Student: What is the target?

Tutor: It is the [ribosomal protein uS5]-alanine N-acetyltransferase from Pseudomonas. The site is a largely helical patch with adjoining loops, where nonpolar side chains lie among several arginines.

Student: The target sequence is: MSILTLEAERVRLIIPTERDVVRRRRFELENREHLRIWEPLREETFYTPETVRQRIRLNLQDFMAGASCCFSIVDKRTEAIIGCCNFSNIIRGSFLACHLGYSIAESHQGKGFMFEAARTGIDYMFTQRRLHRIMANYIPHNERSARLLKRLGFEREGYARAYLKINGVWEDHVLNALINPASSV

The starting design, a 66-residue minibinder, is: SKIKDMTLEERLKEFTKLAIEMFEKKNDKETQKKVFNLFIEYTDGVSDDDYDKILEAAYKIWKKYR

Tutor: All structures and binding effects here are model predictions, not experimental findings.

Student: Claim: the L55D mutant and the starting design are predicted to bind about equally. True or false?

Tutor: False; predicted binding is far worse. Leu55, on the binder's third helix, packs against the target's Ile3, Leu60 and Met64. With aspartate there is no reliable pose, probably because burying a charge among nonpolar groups is costly.

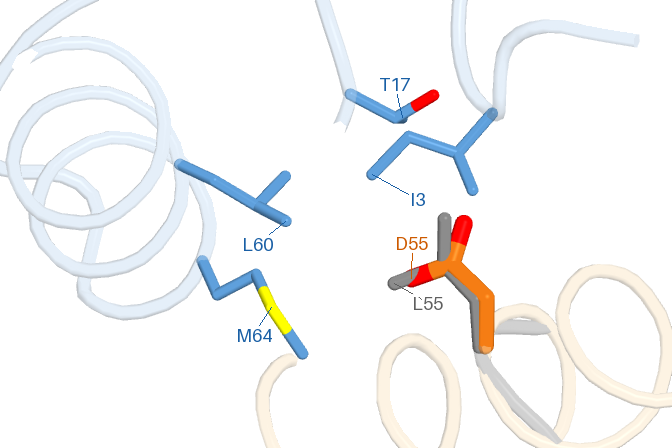
L55D laid onto the earlier design's pose near target Ile3, Leu60 and Met64, with the old side chain gray, the new one orange and target residues blue. Dashes in these pictures mark polar contacts in a single prediction; a bond that most other predictions lack is treated as absent in the text.

Student: Is D52N a predicted upgrade or downgrade?

Tutor: Neither; a sideways move, so the starting design remains our working design. Binder Asp52 packs on target Met1, hydrogen-bonds to its backbone and forms a salt bridge with Arg19. Asparagine only grazes Met1, but binder Asp48 takes over the salt bridge, which may compensate.

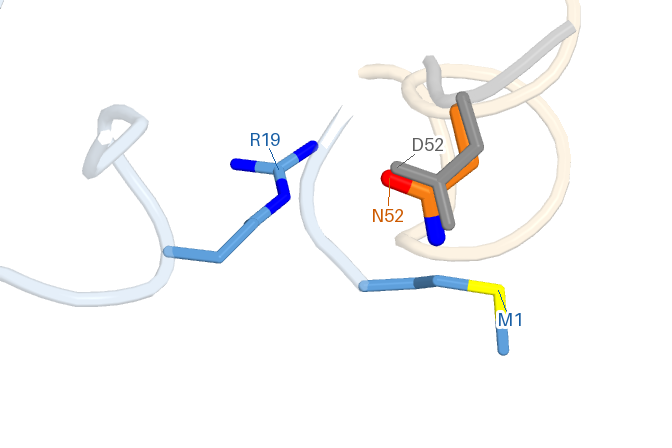
D52N beside target Met1 and Arg19.

Student: What is the expected effect of F36N?

Tutor: A large loss of binding. Phe36, on the binder's second helix, lies against target Arg57, Leu60, Gln61 and Met64. The mutant has no dependable pose, suggesting that a small polar amide cannot replace the ring's broad packing surface.

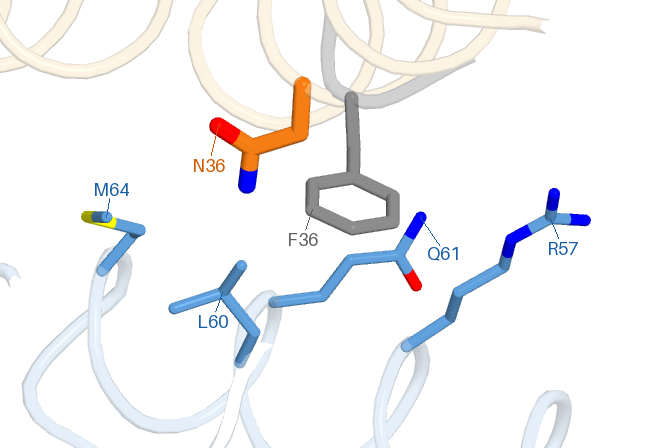
F36N among target Arg57, Leu60, Gln61 and Met64.

Student: Claim: A58F with Y59R leaves predicted binding about the same. True or false?

Tutor: False; it is much worse. Binder Ala58 just brushes target Met64, while Tyr59 packs on target Ile3, Phe63 and Met64. The mutant cannot be placed with confidence. Crowding at 58 or charge at 59 could be responsible.

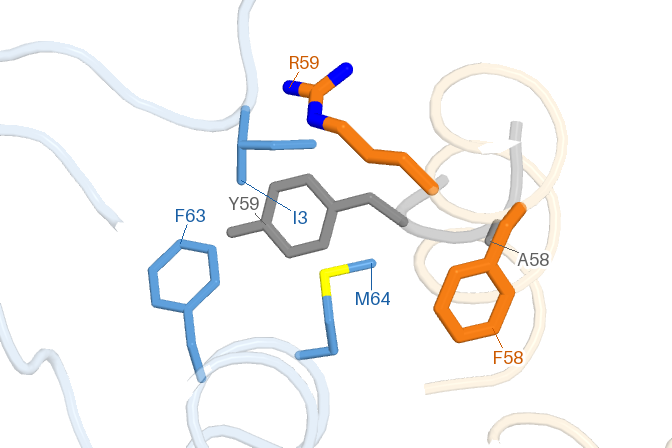
A58F and Y59R near target Ile3, Phe63 and Met64.

Student: Is D48N with D52K an upgrade or a downgrade?

Tutor: A predicted downgrade. Binder Asn48 hydrogen-bonds to target Arg19, and Lys52 still packs on target Met1, but Asp52's salt bridge and hydrogen bond are gone. Unlike with D52N, neither position offers Arg19 an acid, which plausibly explains the difference.

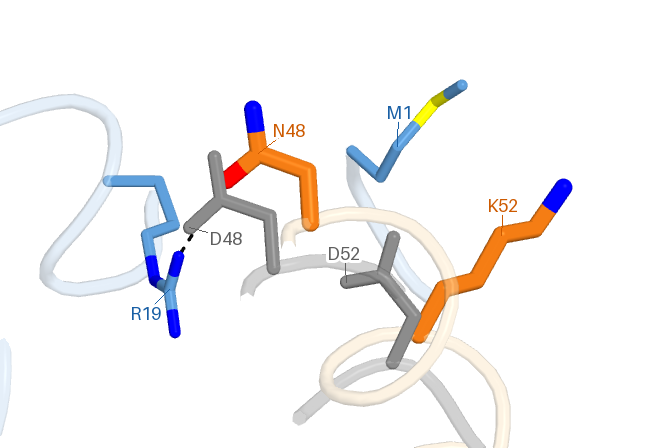
D48N and D52K beside target Met1 and Arg19.

Student: What should F36Y with Y59M do to binding?

Tutor: It is expected to diminish it sharply. No convincing pose emerges. Binder position 36 gains a hydroxyl near target Leu60 and Met64, while 59 loses the ring that lay against target Phe63. Either might spoil the fit.

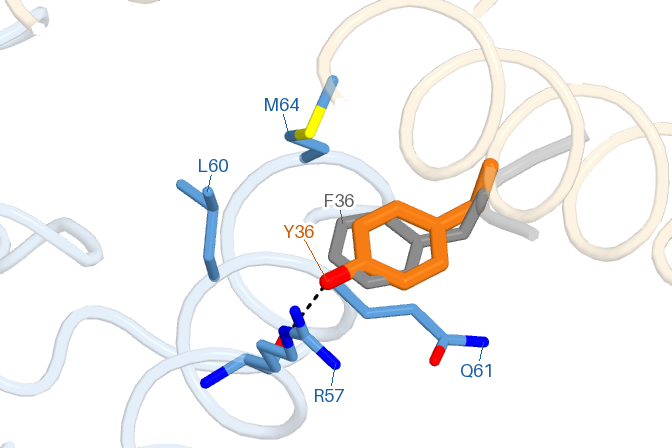
F36Y among target Arg57, Leu60, Gln61 and Met64.

Student: Claim: F36L with Y59M matches the working design. True or false?

Tutor: False; modelled binding is far weaker, again without a trustworthy pose. Both binder positions stay hydrophobic, so shape probably matters around target Met64. Since this mutant and the previous one share Y59M, neither isolates position 36.

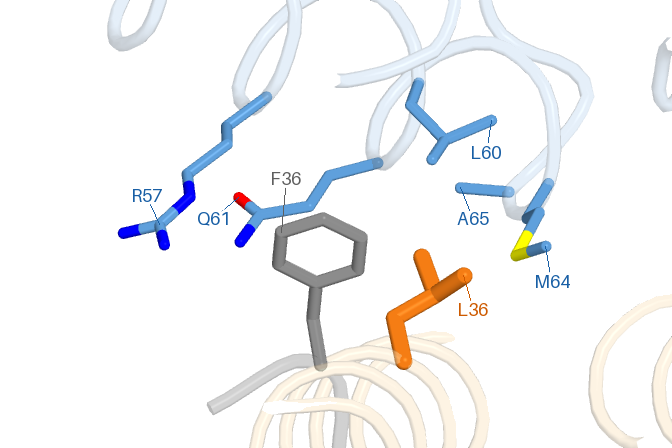
F36L near target Arg57, Leu60, Gln61 and Met64.

Student: Upgrade or downgrade for K33T with I40L?

Tutor: A predicted upgrade, and this becomes the working design. On the binder's second helix, Lys33 hardly reaches target Gln61, whereas the short, polar Thr33 hydrogen-bonds to it. Leu40 packs on target Arg57 as isoleucine does. Elsewhere, binder Asp48 gains a salt bridge with target Arg19, and binder Trp62 reaches target Ala65. The new hydrogen bond may help, but neither mutation can be credited separately.

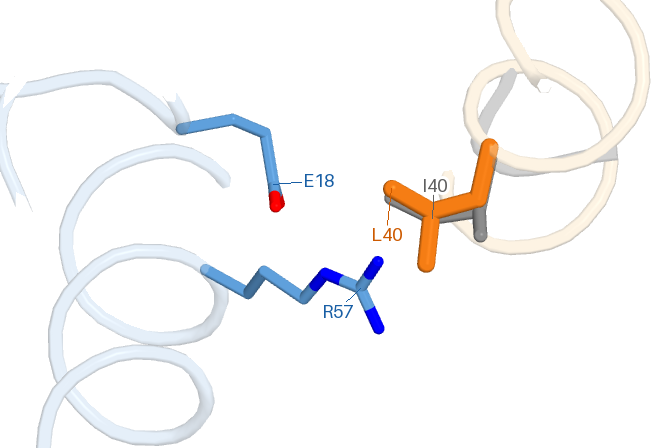
I40L beside target Glu18 and Arg57.

Student: What is the expected effect of Y51E?

Tutor: Much weaker binding. Binder Tyr51 packs on target Thr17 and Glu18. Glutamate gives that up for a salt bridge with target Arg19, while binder Asp48 loses its own. The likely result is lost ring packing with no net gain in charge pairing.

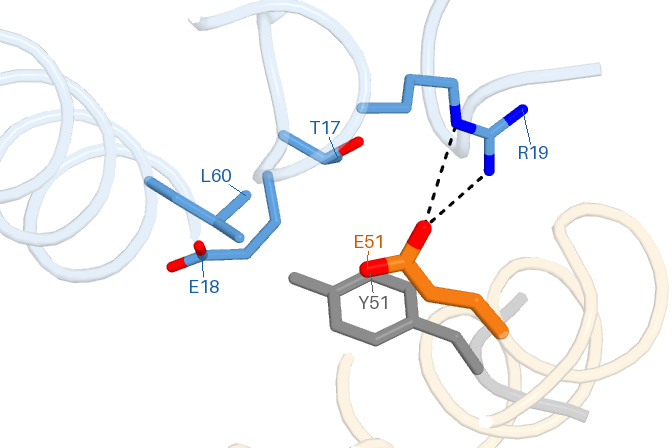
Y51E near target Thr17, Glu18 and Arg19.

Student: Claim: A58G makes little difference to predicted binding. True or false?

Tutor: False; it is worse. Either residue only skims target Met64, so direct contact explains little, though binder Asp48 trades its salt bridge with target Arg19 for a backbone hydrogen bond. Glycine's flexibility may loosen the binder's third helix.

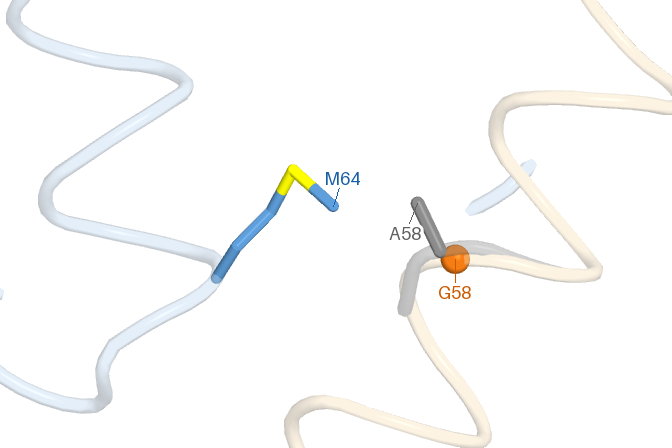
A58G beside target Met64.

Student: Is L40R an upgrade or a downgrade?

Tutor: A steep downgrade in the predictions. Binder Arg40 still packs on target Arg57, but brings two positive charges together. Repulsion may shift the binder, since its Phe36 loses target Met64 and its Tyr51 loses target Glu18.

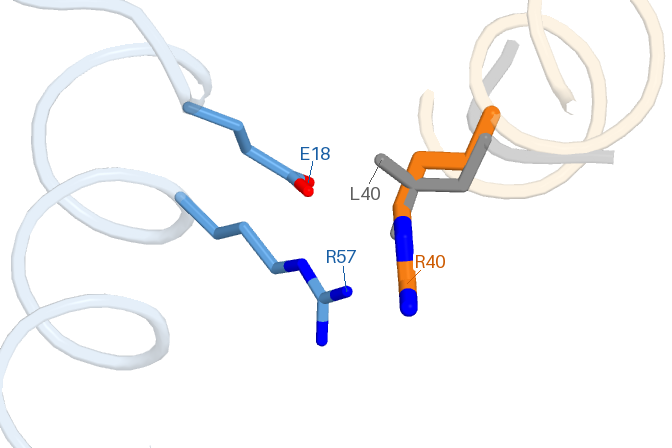
L40R beside target Glu18 and Arg57.

Student: How is Y51L expected to affect binding?

Tutor: It should reduce it greatly. Binder Leu51 keeps target Thr17 but misses Glu18. The binder also loses Phe36's packing on target Met64, Asp48's salt bridge and Asp52's hydrogen bond. Together with Y51E, this suggests the position needs tyrosine's reach and flat surface.

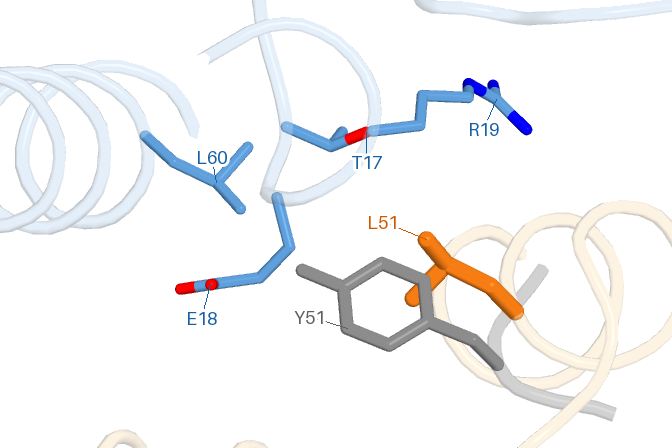
Y51L near target Thr17, Glu18 and Arg19.

Student: Claim: Q32T with L55M binds about as well as the working design. True or false?

Tutor: False; it is predicted to bind far worse. Binder position 32 stays marginal to target Gln61 and Ala65, and Met55 touches target Ile3, Leu60 and Met64, so the local contacts do not explain the drop. Farther away, binder Asp48 loses its salt bridge and binder Arg66 its hydrogen bond to the target's Met64 backbone.

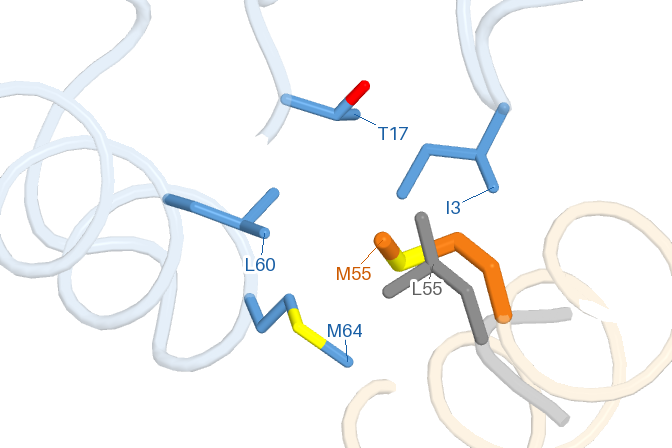
L55M among target Ile3, Leu60 and Met64.

Student: Upgrade or downgrade for Q32N with L55V?

Tutor: A computed downgrade, though a milder one. Binder Asn32 remains peripheral, and the shorter Val55 keeps target Ile3 but loses Leu60. Binder Phe39 picks up Leu60, yet Phe36 and Trp62 lose target Met64 and Ala65, respectively. Valine may underfill the space, although Q32N could contribute.

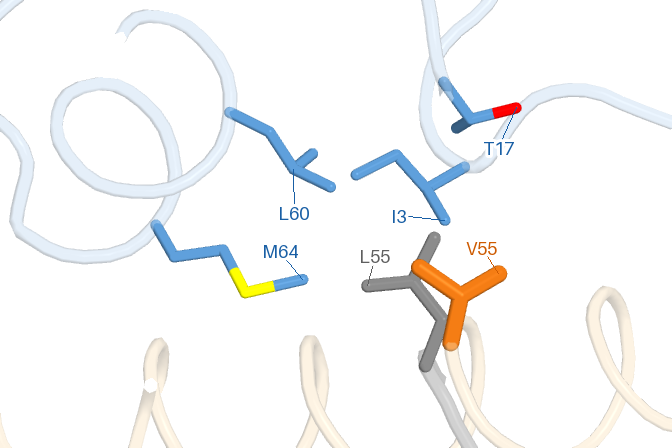
L55V among target Ile3, Leu60 and Met64.

Student: What is the expected effect of F36I with L40E?

Tutor: A major loss of binding, with no reliable pose. Binder Glu40 could in principle pair with target Arg57, but it replaces a nonpolar contact, and Ile36 lacks the ring that spanned target Arg57 to Met64. Their effects cannot be separated.

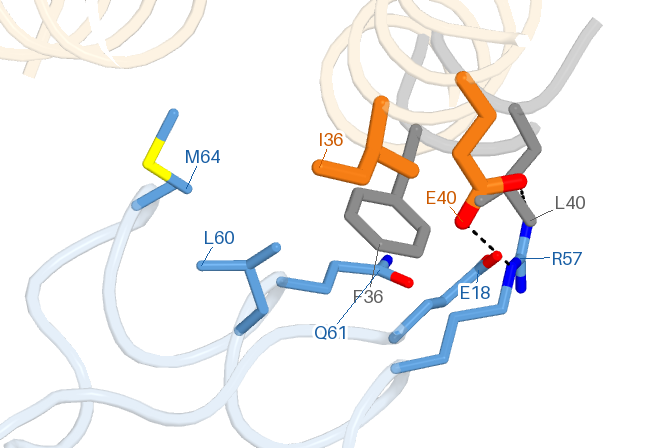
F36I and L40E near target Arg57, Leu60, Gln61 and Met64.

Student: Claim: the W62F mutant and the working design bind about equally. True or false?

Tutor: False; the mutant is predicted to bind better and becomes the working design. Late in the binder's third helix, Phe62 packs on target Met64 and Ala65 just as tryptophan does. The smaller ring may sit more comfortably, but the contacts do not show why it helps.

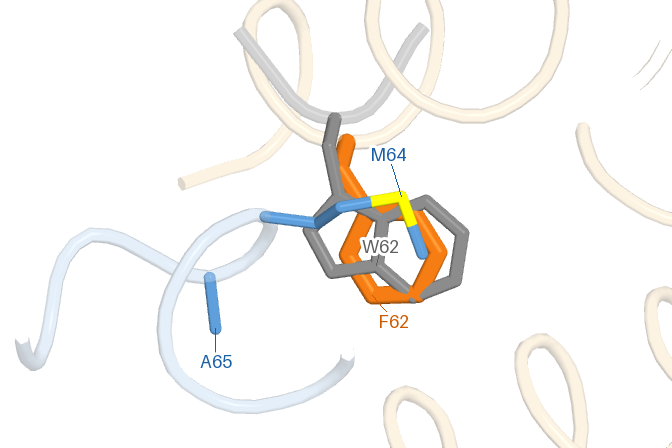
W62F against target Met64 and Ala65.

Student: Is F39L with Y59M an upgrade or a downgrade?

Tutor: A large predicted downgrade. Binder position 39 goes from grazing target Leu60 to packing on Met64. Binder Met59 keeps target Phe63 and Met64, but loses Ile3 and the hydrogen bond that Tyr59 now makes to target Arg129. Binder Leu55 and Phe62 also lose contacts. Every mutant containing Y59M fares badly, which points toward tyrosine, though it is never replaced alone.

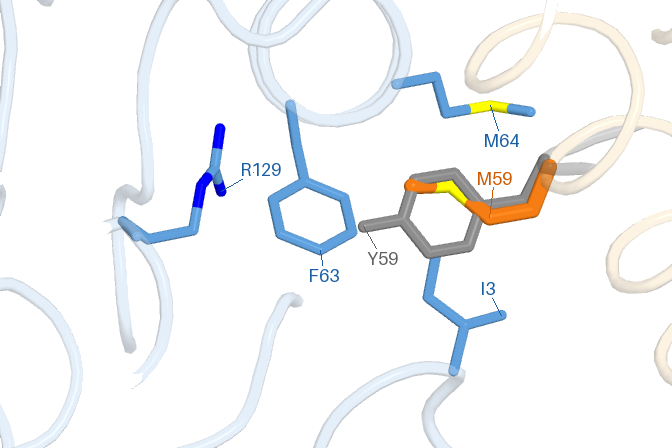
Y59M near target Ile3, Phe63, Met64 and Arg129.

Student: What is L55P expected to do?

Tutor: Weaken binding severely; the mutant has no credible pose. Proline lacks the backbone NH that a helix needs, so it probably distorts the binder's third helix while removing leucine's packing on target Ile3, Leu60 and Met64.

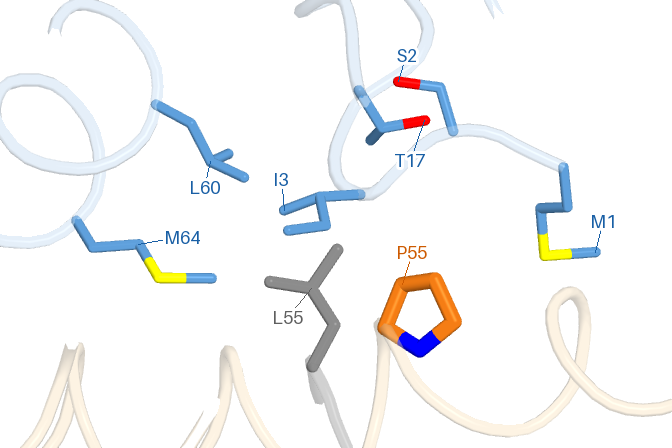
L55P near target Ile3, Leu60 and Met64.

Student: Which design is best overall?

Tutor: The one carrying K33T, I40L and W62F. It is predicted to bind far better than the start, with a confidently modelled interface.

Its sequence is: SKIKDMTLEERLKEFTKLAIEMFEKKNDKETQTKVFNLFLEYTDGVSDDDYDKILEAAYKIFKKYR

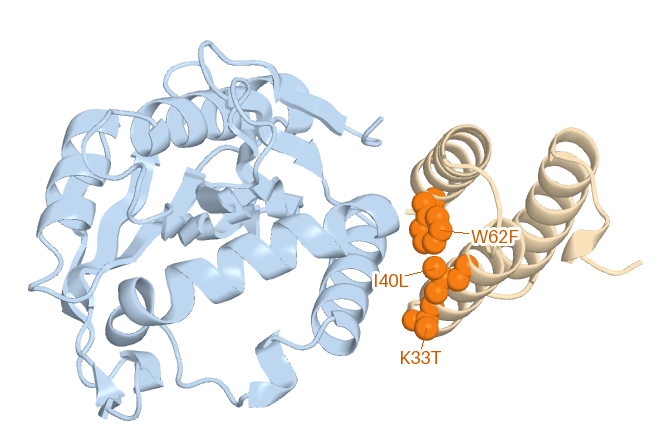
The final complex, with the target pale blue, the binder pale orange and side chains that differ from the start as orange spheres.

Student: What does this target want from a binder?

Tutor: The predictions favor closely fitted hydrophobic packing around the target's Ile3, Leu60, Phe63 and Met64. The binder supplies it with Phe36, Leu55 and Tyr59, whose hydroxyl can also bond to target Arg129. Phenylalanine is preferred over tryptophan at binder position 62, and Tyr51 suits target Thr17 and Glu18.

Around that core, the predictions favor at least one acid at binder position 48 or 52 for target Arg19. They also favor the pairing of Thr33, bonded to target Gln61, with Leu40 against target Arg57.

They disfavor charge at binder position 55, a positive residue facing target Arg57, and glycine at 58 or proline at 55 in the third helix. Even hydrophobic replacements at 36, 51, 55 and 59 appear only in mutants with weaker predicted binding, so shape seems to matter as much as nonpolar character.